# Reading a Nanobody Interface on an Enterobacterales SMP-30/Gluconolactonase/LRE Family Protein

## The problem this site poses

The target is an SMP-30/gluconolactonase/LRE family protein from Enterobacterales, possibly one domain of it. The binder is a nanobody. The site mixes greasy and polar surface: tryptophan and leucine side chains lie near a strand rich in histidine, with a proline-glycine loop at one edge. A binder must bury the first kind of surface without leaving the second kind's hydrogen bonds unmet. All structures and binding outcomes here are computed predictions, not measurements.

Target: ANQLGEGPCWHGPEQALYWVDALAPAVHRLDAAGNHDHWVMPEIIGSFVFRRGGGLVGALKTGFATIDLADGAVHTIV

Starting nanobody: QVQLQESGGGLVQPGGSLRLSCAASGRTSGITTMSWFRQAPGKEREFVATALRAGGSTFYADSVQGRFTVSRDNAKNTVYLQMNSLKPEDTAVYYCAIGIVIRPGKSETYWGQGTQVTVSS

This is the structural model for those sequences.
């Protein structure tokens, strides 16, 4: 499926809205119950898509990376 | 602390319109989202619409898409919900919610007291 996430992006299975604050930089999530979480990114992030098995792939300043939402861990995709 | 003041609710006939507003005051630095939720009697609270600070981006629940418009005035820390083509199923208490980053890795949501919207034939 084509899930191009330039934010805000709705994640249907989770019933949550995601977006980025490129300058902060952070990924944010607001779920349907109104809980707000965010994960600090190591650099500017411009966009993201949802990964099939969980987490995100983000477009960071230096390249694409996977983002693990359990702890915010970022791993570069070369 | 952040204080939220909602207004604009009321009784309206099906097909009518209402405009809600919610002004945030107090410590308002760090606001990232200004959102509307609603709760009908006997139902769980549900998301309606949100306005992001950056870029003016907005997002709507499917049930209101095309009928409701959210907007915000960042200078006044105020979010609005224009509700058109109202239906009986829109009857609910509408809550303003703002998302604030307190510090890196910690954010909170602040809620208003709610304003009643009743759509009745």
């Amino acid at each position: 499926a084509n899930q191009l996430g330039e934010g805000p992006c709705w994640h249907g299975p989770e019933q949550a809205l995601y977006w980025v604050d490129a300058l902060a930089p952070a990924v944010h999530r607001l779920d349907a119950a109104g809980n707000h979480d965010h994960w600090v990114m190591p650099e500017i992030i411009g966009s993201f898509v949802f990964r099939r098995g969980g987490g995100l792939v983000g477009a960071l300043k230096t390249g694409f990376a996977t983002i693990d939402l359990a702890d915010g861990a970022v791993h570069t995709i070369v | 602390q952040v204080q939220l003041q909602e207004s604009g609710g009321g009784l309206v006939q099906p097909g009518g319109s209402l405009r809600l507003s919610c002004a945030a005051s107090g410590r308002t630095s760090g606001i990232t989202t200004m959102s509307w939720f609603r709760q009908a009697p006997g139902k769980e609270r549900e998301f309606v619409a949100t306005a992001l600070r950056a870029g003016g981006s907005t997002f709507y629940a499917d049930s209101v898409q095309g009928r409701f418009t959210v907007s915000r005035d960042n200078a006044k820390n105020t979010v609005y919900l224009q509700m058109n083509s109202l239906k009986p199923e829109d009857t609910a208490v509408y809550y303003c919610a703002i998302g604030i980053v307190i510090r890196p890795g910690k954010s909170e949501t602040y809620w208003g007291q709610g304003t009643q919207v009743t759509v009745s034939s």

Numbering runs sequentially along each chain. In the starting model, the binder's CDR2 covers the target's greasy patch and loop: L52 packs on P8 and W19, S57 on P8, and F59 on W10 and L17. CDR1 adds T33 against W19. CDR3 runs along the histidines, with V101 and S107 as its main side chains there. Each design below is compared with the incumbent, the best design so far.

## The greasy patch and the histidine strand

Q: Relative to the incumbent, is S35->A + F59->I + V101->T + R103->H predicted to bind tighter or looser?

A: Looser, so the incumbent stays. Before the edits, binder F59 packs on target W10 and L17, V101 packs on H38, and S35 and R103 make only marginal contacts. The edited complex has no reliable modelled pose, so its new contacts cannot be read. Losing F59's aromatic ring may contribute, but four edits arrive together and none can be singled out.

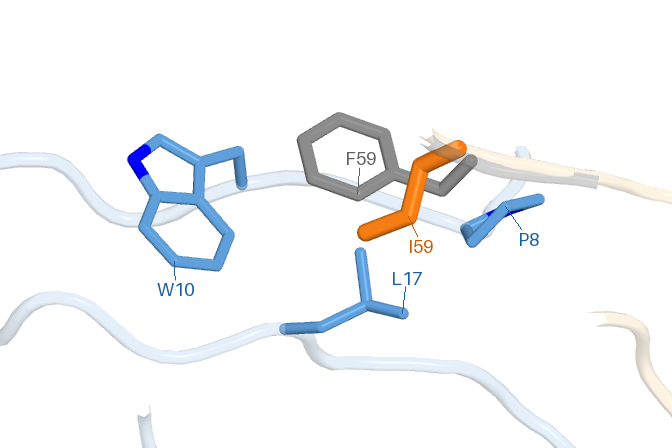
Close-up of F59->I laid onto the earlier design's pose, with target residues P8, W10 and L17; the old side chain is gray, the new one orange and the target blue. Dashes in these pictures mark polar contacts in a single prediction; the text goes by what most predictions agree on, which may be fewer bonds.

Q: Is K106->R predicted to retain less affinity than the incumbent?

A: No, it is predicted to retain about the same, and the incumbent stays. Binder K106 only grazes target H38, and R106 does likewise. The edit probably matters little because it keeps the positive charge at a position with little contact to lose.

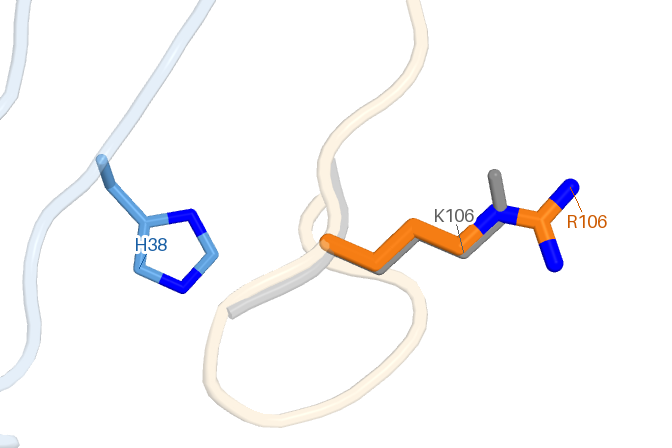
Close-up of K106->R near target residue H38.

Q: What is the predicted binding consequence of G99->L + S107->N?

A: Decline, and a large one; the incumbent stays. Binder S107 starts with a side-chain hydrogen bond to the backbone of target H36, packing on H36, and a hydrogen bond to H38. G99 has only slight contact with H36. The edited pose is too uncertain to show what replaces these. Both new side chains are bulkier, which may crowd the loop, but the two effects cannot be separated.

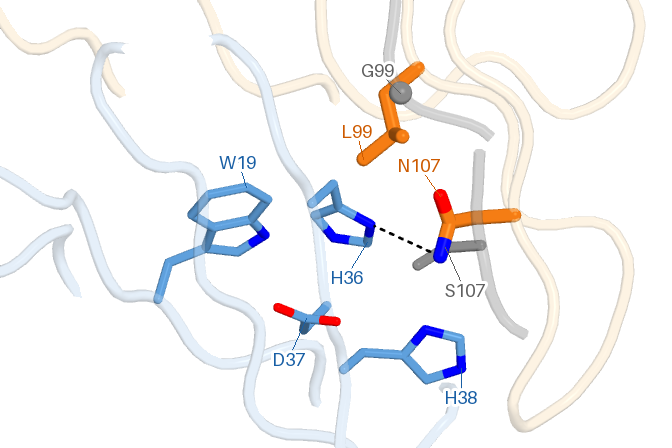
Close-up of S107->N and G99->L, with target residues W19, H36, D37 and H38.

## The proline-glycine loop

Q: Does S57->Y compromise predicted binding relative to the incumbent?

A: No, it is a predicted improvement, and Y57 is carried forward. Binder S57 packs only on target P8; Y57 covers both G7 and P8. Elsewhere, F37 gains packing on A33, and A54 on D21. As the only edit, S57->Y accounts for the gain, plausibly because a broad aromatic ring covers more of this loop than a small serine can.

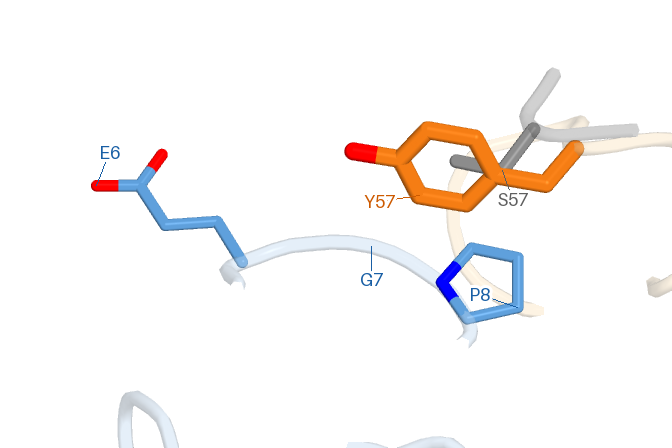
Close-up of S57->Y, with target residues E6, G7 and P8.

## CDR1 and the tip of CDR2

Q: Is T32->Q + T33->F + R53->W + A54->P worth pursuing for binding?

A: Yes, it is predicted to bind better, and all four edits are carried forward. Binder T32 had only light contact with target H28 and H36; Q32 hydrogen-bonds to W19, D21 and H28 and packs on H28. F33 keeps T33's packing on W19 and adds L30 and H36. P54 adds W19 to A54's contact with D21, while position 53 has no steady contact before or after.

Framework F37 gains L30, and F47 gains packing and a backbone hydrogen bond at A32. In exchange, S107 loses its packing on H36, and T109 its hydrogen bond to the backbone of G34. Added polar reach and greasy surface may explain the gain, though the edits' shares are unknown.

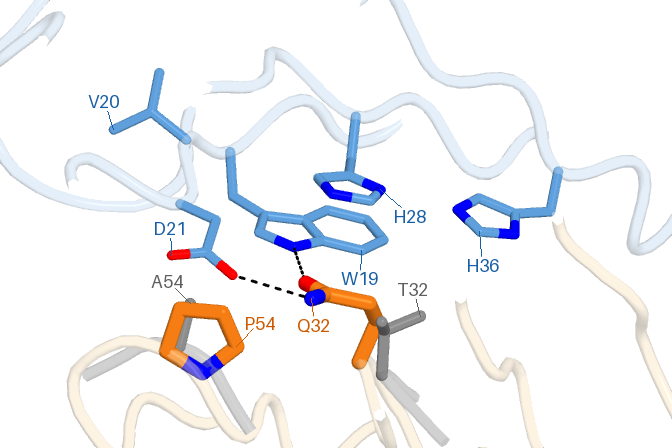
Close-up of T32->Q and A54->P, with target residues W19, V20, D21, H28 and H36.

## The CDR3 rim

Q: Relative to the incumbent, is R103->S predicted to bind tighter or looser?

A: Neither; predicted affinity is about the same, and the incumbent stays. Binder R103 has only a faint contact with target H38, and S103 has no steady one. Removing a long, charged side chain probably costs little where it was doing little.

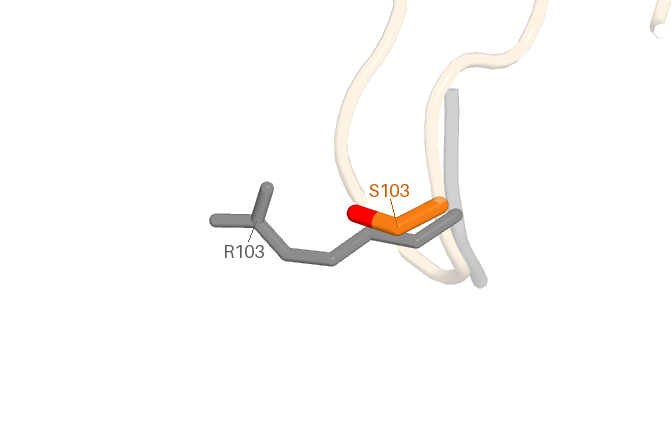
Close-up of R103->S, with no target residue close enough to be drawn.

## Across CDR1, CDR2 and CDR3

Q: Is F33->H + P54->A + Y57->S + I100->R predicted to retain less affinity than the incumbent?

A: No, it is predicted to retain about the same, and the incumbent stays. Binder H33 still packs on target W19, L30 and H36. A54 gives up W19, S57 gives up G7, and R100 gains only a light touch on H36. Q32 loses all three hydrogen bonds but packs on H36, where S107 packs again; T109 also regains its bond to the backbone of G34. Losses and gains may offset one another, so this result does not show that any one edit is harmless.

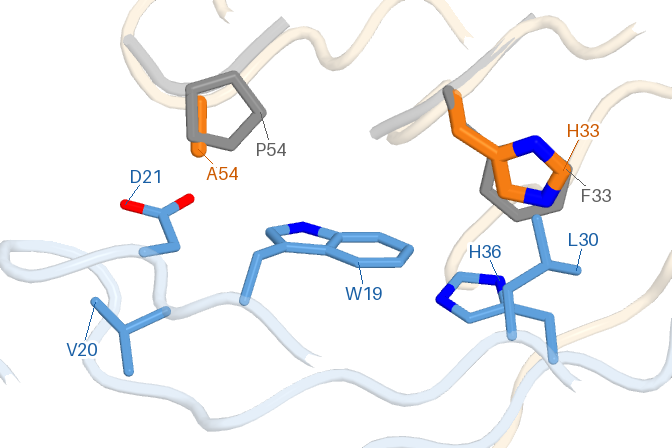
Close-up of F33->H and P54->A, with target residues W19, V20, D21, L30 and H36.

## The valine beside the histidines

Q: What is the predicted binding consequence of V101->H?

A: Decline, again a large one; the incumbent stays. Binder V101 lightly touches target H28 and H38, while H101 has no steady contact. Q32 also loses its hydrogen bonds to W19, D21 and H28. Those same bonds vanished in the previous design without a predicted cost, so their loss alone is a poor explanation. A larger, more polar ring may simply suit this spot less than compact, greasy valine.

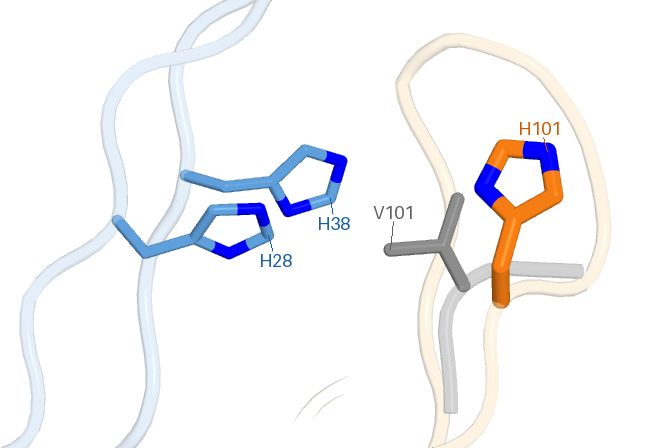
Close-up of V101->H, with target residues H28 and H38.

## The CDR3 turn

Q: Does G105->N + E108->P compromise predicted binding relative to the incumbent?

A: No, it is a predicted improvement, and both edits are carried forward. Binder G105's backbone hydrogen bond to target H38 disappears, leaving N105 a slight contact, but the backbone of neighboring P104 now bonds to H38. S107 adds a backbone bond to H36, Q32 packs on H36, and P108 grazes it. F47 loses both contacts with A32. Proline's rigidity may help settle the loop, but the pair was not tested separately.

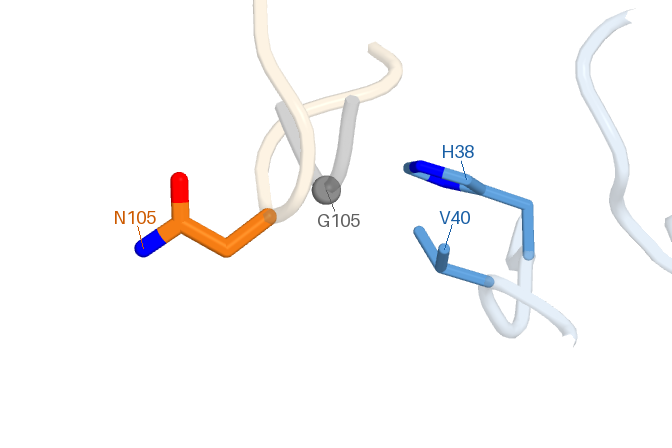
Close-up of G105->N, with target residues H38 and V40.

## The center of CDR2

Q: Is L52->P + Y57->N worth pursuing for binding?

A: No, it is predicted to bind far worse, and the incumbent stays. Binder L52 packs on target P8 and W19; P52 only skims P8. N57 keeps P8 but drops G7. Q32 loses its bonds to W19 and D21, and P54 its packing on W19. New packing by T50 on L17 and F59 on P8 does not compensate. Both edits reduce greasy surface, a likely cost here, but their shares are unresolved.

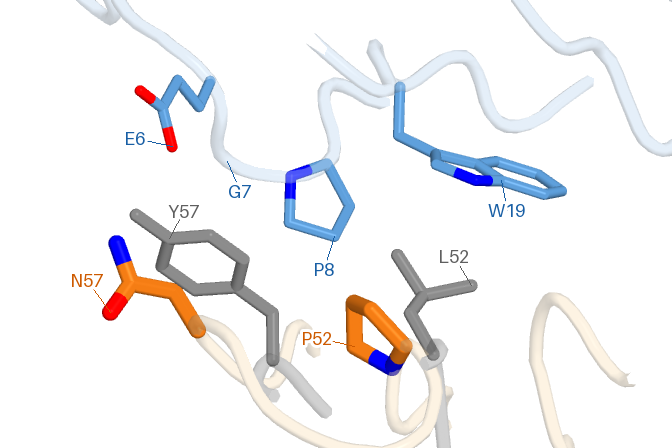
Close-up of Y57->N and L52->P, with target residues E6, G7, P8 and W19.

## The serine between two histidines

Q: Relative to the incumbent, is T50->N + S107->T predicted to bind tighter or looser?

A: Looser, and the incumbent stays. Binder N50 gains packing on target L17. T107 keeps its side-chain bond to the backbone of H36 and its packing on H36 and H38, but loses its backbone bond to H36 and its hydrogen bond to H38. P104's backbone bond to H38 goes too. Threonine retains serine's hydroxyl, so its extra bulk may be the trouble, although T50->N could also contribute.

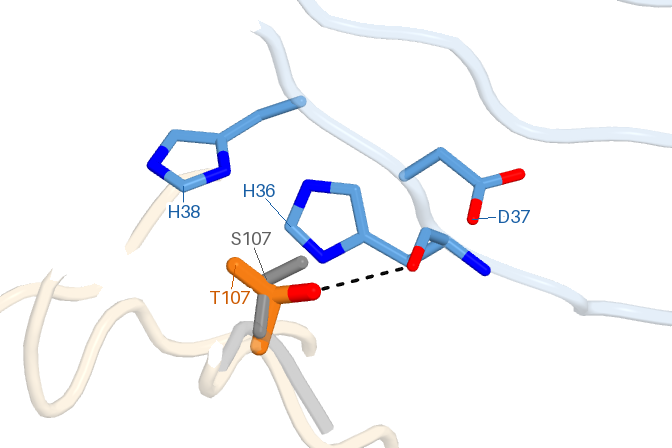
Close-up of S107->T, with target residues H36, D37 and H38.

Q: Is L52->R + T58->I + N105->D + S107->D predicted to retain less affinity than the incumbent?

A: Yes, far less, and the incumbent stays. At stake are binder L52's packing on target P8 and W19 and S107's bonds and packing at H36 and H38; T58 and N105 contribute only light contacts. No dependable pose emerges, so the new contacts are unknown. Placing arginine's charge where leucine packs is one plausible cost among four edits.

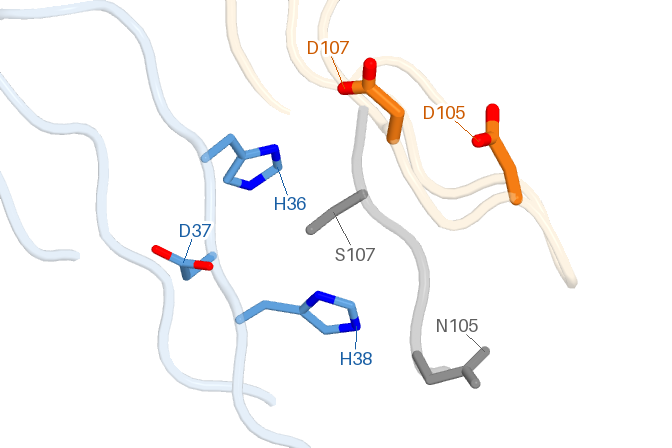
Close-up of S107->D and N105->D laid onto the earlier design's pose, with target residues H36, D37 and H38.

Q: What is the predicted binding consequence of V101->S + S107->K?

A: Decline, by a wide margin; the incumbent stays. Binder V101's packing on target H38 disappears with S101. K107 still packs on H36 and H38 but makes none of S107's hydrogen bonds, and P54 loses W19. Lysine's long, charged chain may be a poor substitute for compact serine, though the valine edit confounds the comparison.

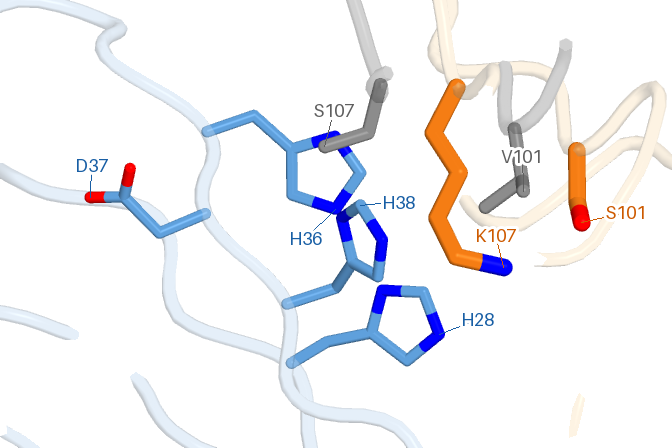
Close-up of S107->K and V101->S, with target residues H28, H36, D37 and H38.

## The rim revisited

Q: Does R103->S compromise predicted binding now that the incumbent carries N105 and P108?

A: No, it roughly matches the incumbent, which stays. Binder R103 and S103 both make only marginal contact with target H38. The arginine's size and charge again seem to contribute little.

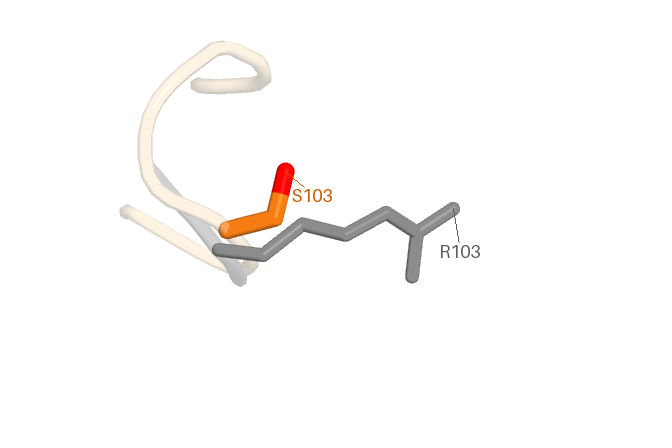
Close-up of R103->S in the later incumbent, with no target residue close enough to be drawn.

## Aromatic swaps on the greasy patch

Q: Is F33->Y + S35->A + L52->F + K106->Q worth pursuing for binding?

A: No, it is predicted to bind far worse, and the incumbent stays. Binder Y33 keeps target W19 and L30 but loses H36. F52 actually gains L17 while keeping P8 and W19. A35 and Q106 lose their slight contacts, Q32 loses D21, P54 loses W19, and P104 loses its backbone bond to H38. The larger ring at 52 may disturb its surroundings despite its added contact, but four edits leave the cause open.

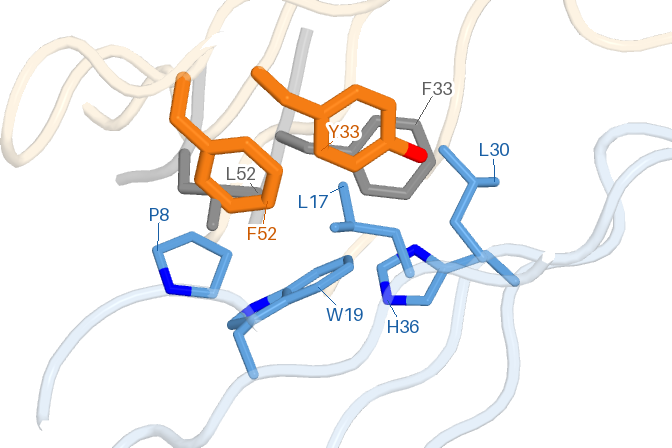
Close-up of F33->Y and L52->F, with target residues P8, L17, W19, L30 and H36.

Q: Relative to the incumbent, is Y57->T + F59->Y predicted to bind tighter or looser?

A: Much looser, and the incumbent stays. Binder T57 keeps target P8 but loses G7. Y59 keeps W10 and L17 and even adds P8. Q32 loses its bonds to W19 and D21, and P54 its packing on W19. The smaller residue at 57 covers less of the loop, a possible cost, but the effect of F59->Y cannot be isolated.

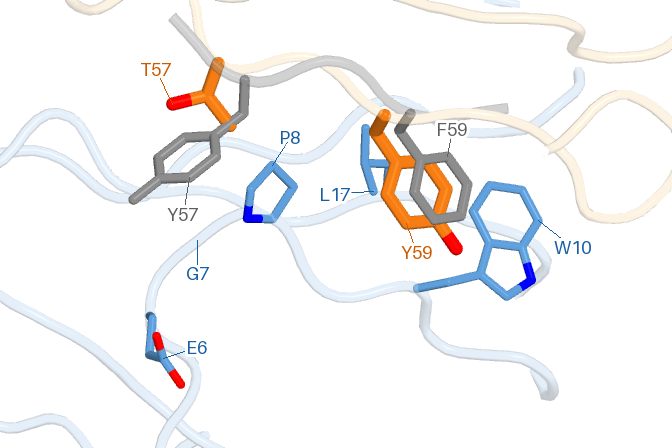
Close-up of F59->Y and Y57->T, with target residues E6, G7, P8, W10 and L17.

## The overall best

The best design is the incumbent carrying T32->Q, T33->F, R53->W, A54->P, S57->Y, G105->N and E108->P. It is predicted to bind far better than the starting nanobody.

Final nanobody: QVQLQESGGGLVQPGGSLRLSCAASGRTSGIQFMSWFRQAPGKEREFVATALWPGGYTFYADSVQGRFTVSRDNAKNTVYLQMNSLKPEDTAVYYCAIGIVIRPNKSPTYWGQGTQVTVSS

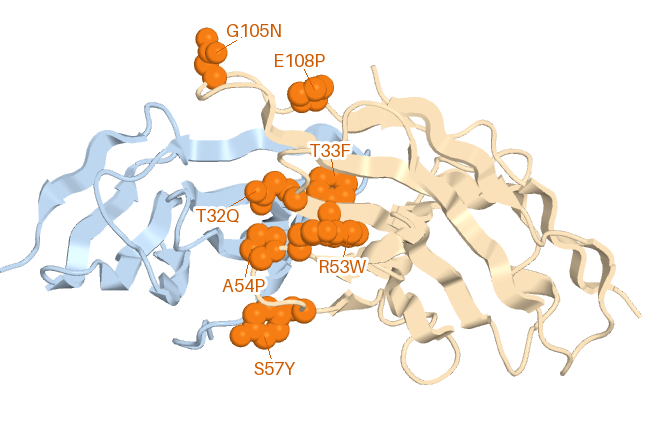
The whole final complex, with the target pale blue, the binder pale orange and the side chains that differ from the start as orange spheres.

## What this target wants from a binder

On the greasy patch, the predictions favor leucine at binder position 52 against P8 and W19, and phenylalanine at 59 against W10 and L17. Every replacement tried at either position came in a losing design, always alongside other edits. At 57, a broad aromatic is favored over serine for covering G7 and P8; that gain was isolated, although a return to serine within a four-edit design was neutral.

In CDR1, a polar Q32 and a greasy F33 accompany a predicted gain, as does P54 in CDR2, but their separate worth is unknown. Histidine at 33 was tolerated in a mixed design.

Along the histidine strand, keep a small serine at 107, where it can both bond and pack at H36 and H38. Asparagine, threonine, aspartate and lysine all appeared in losing designs, though never alone. Keep compact, greasy valine at 101: histidine alone was predicted to cost much. N105 and P108 are favored as a pair.

Positions 103 and 106 look permissive, since R103->S and K106->R changed little on their own. What the predictions advise against is trading greasy contacts for charge or lost surface, and judging a design by contact gains alone: added packing at 52 and 59 did not rescue the designs that carried it.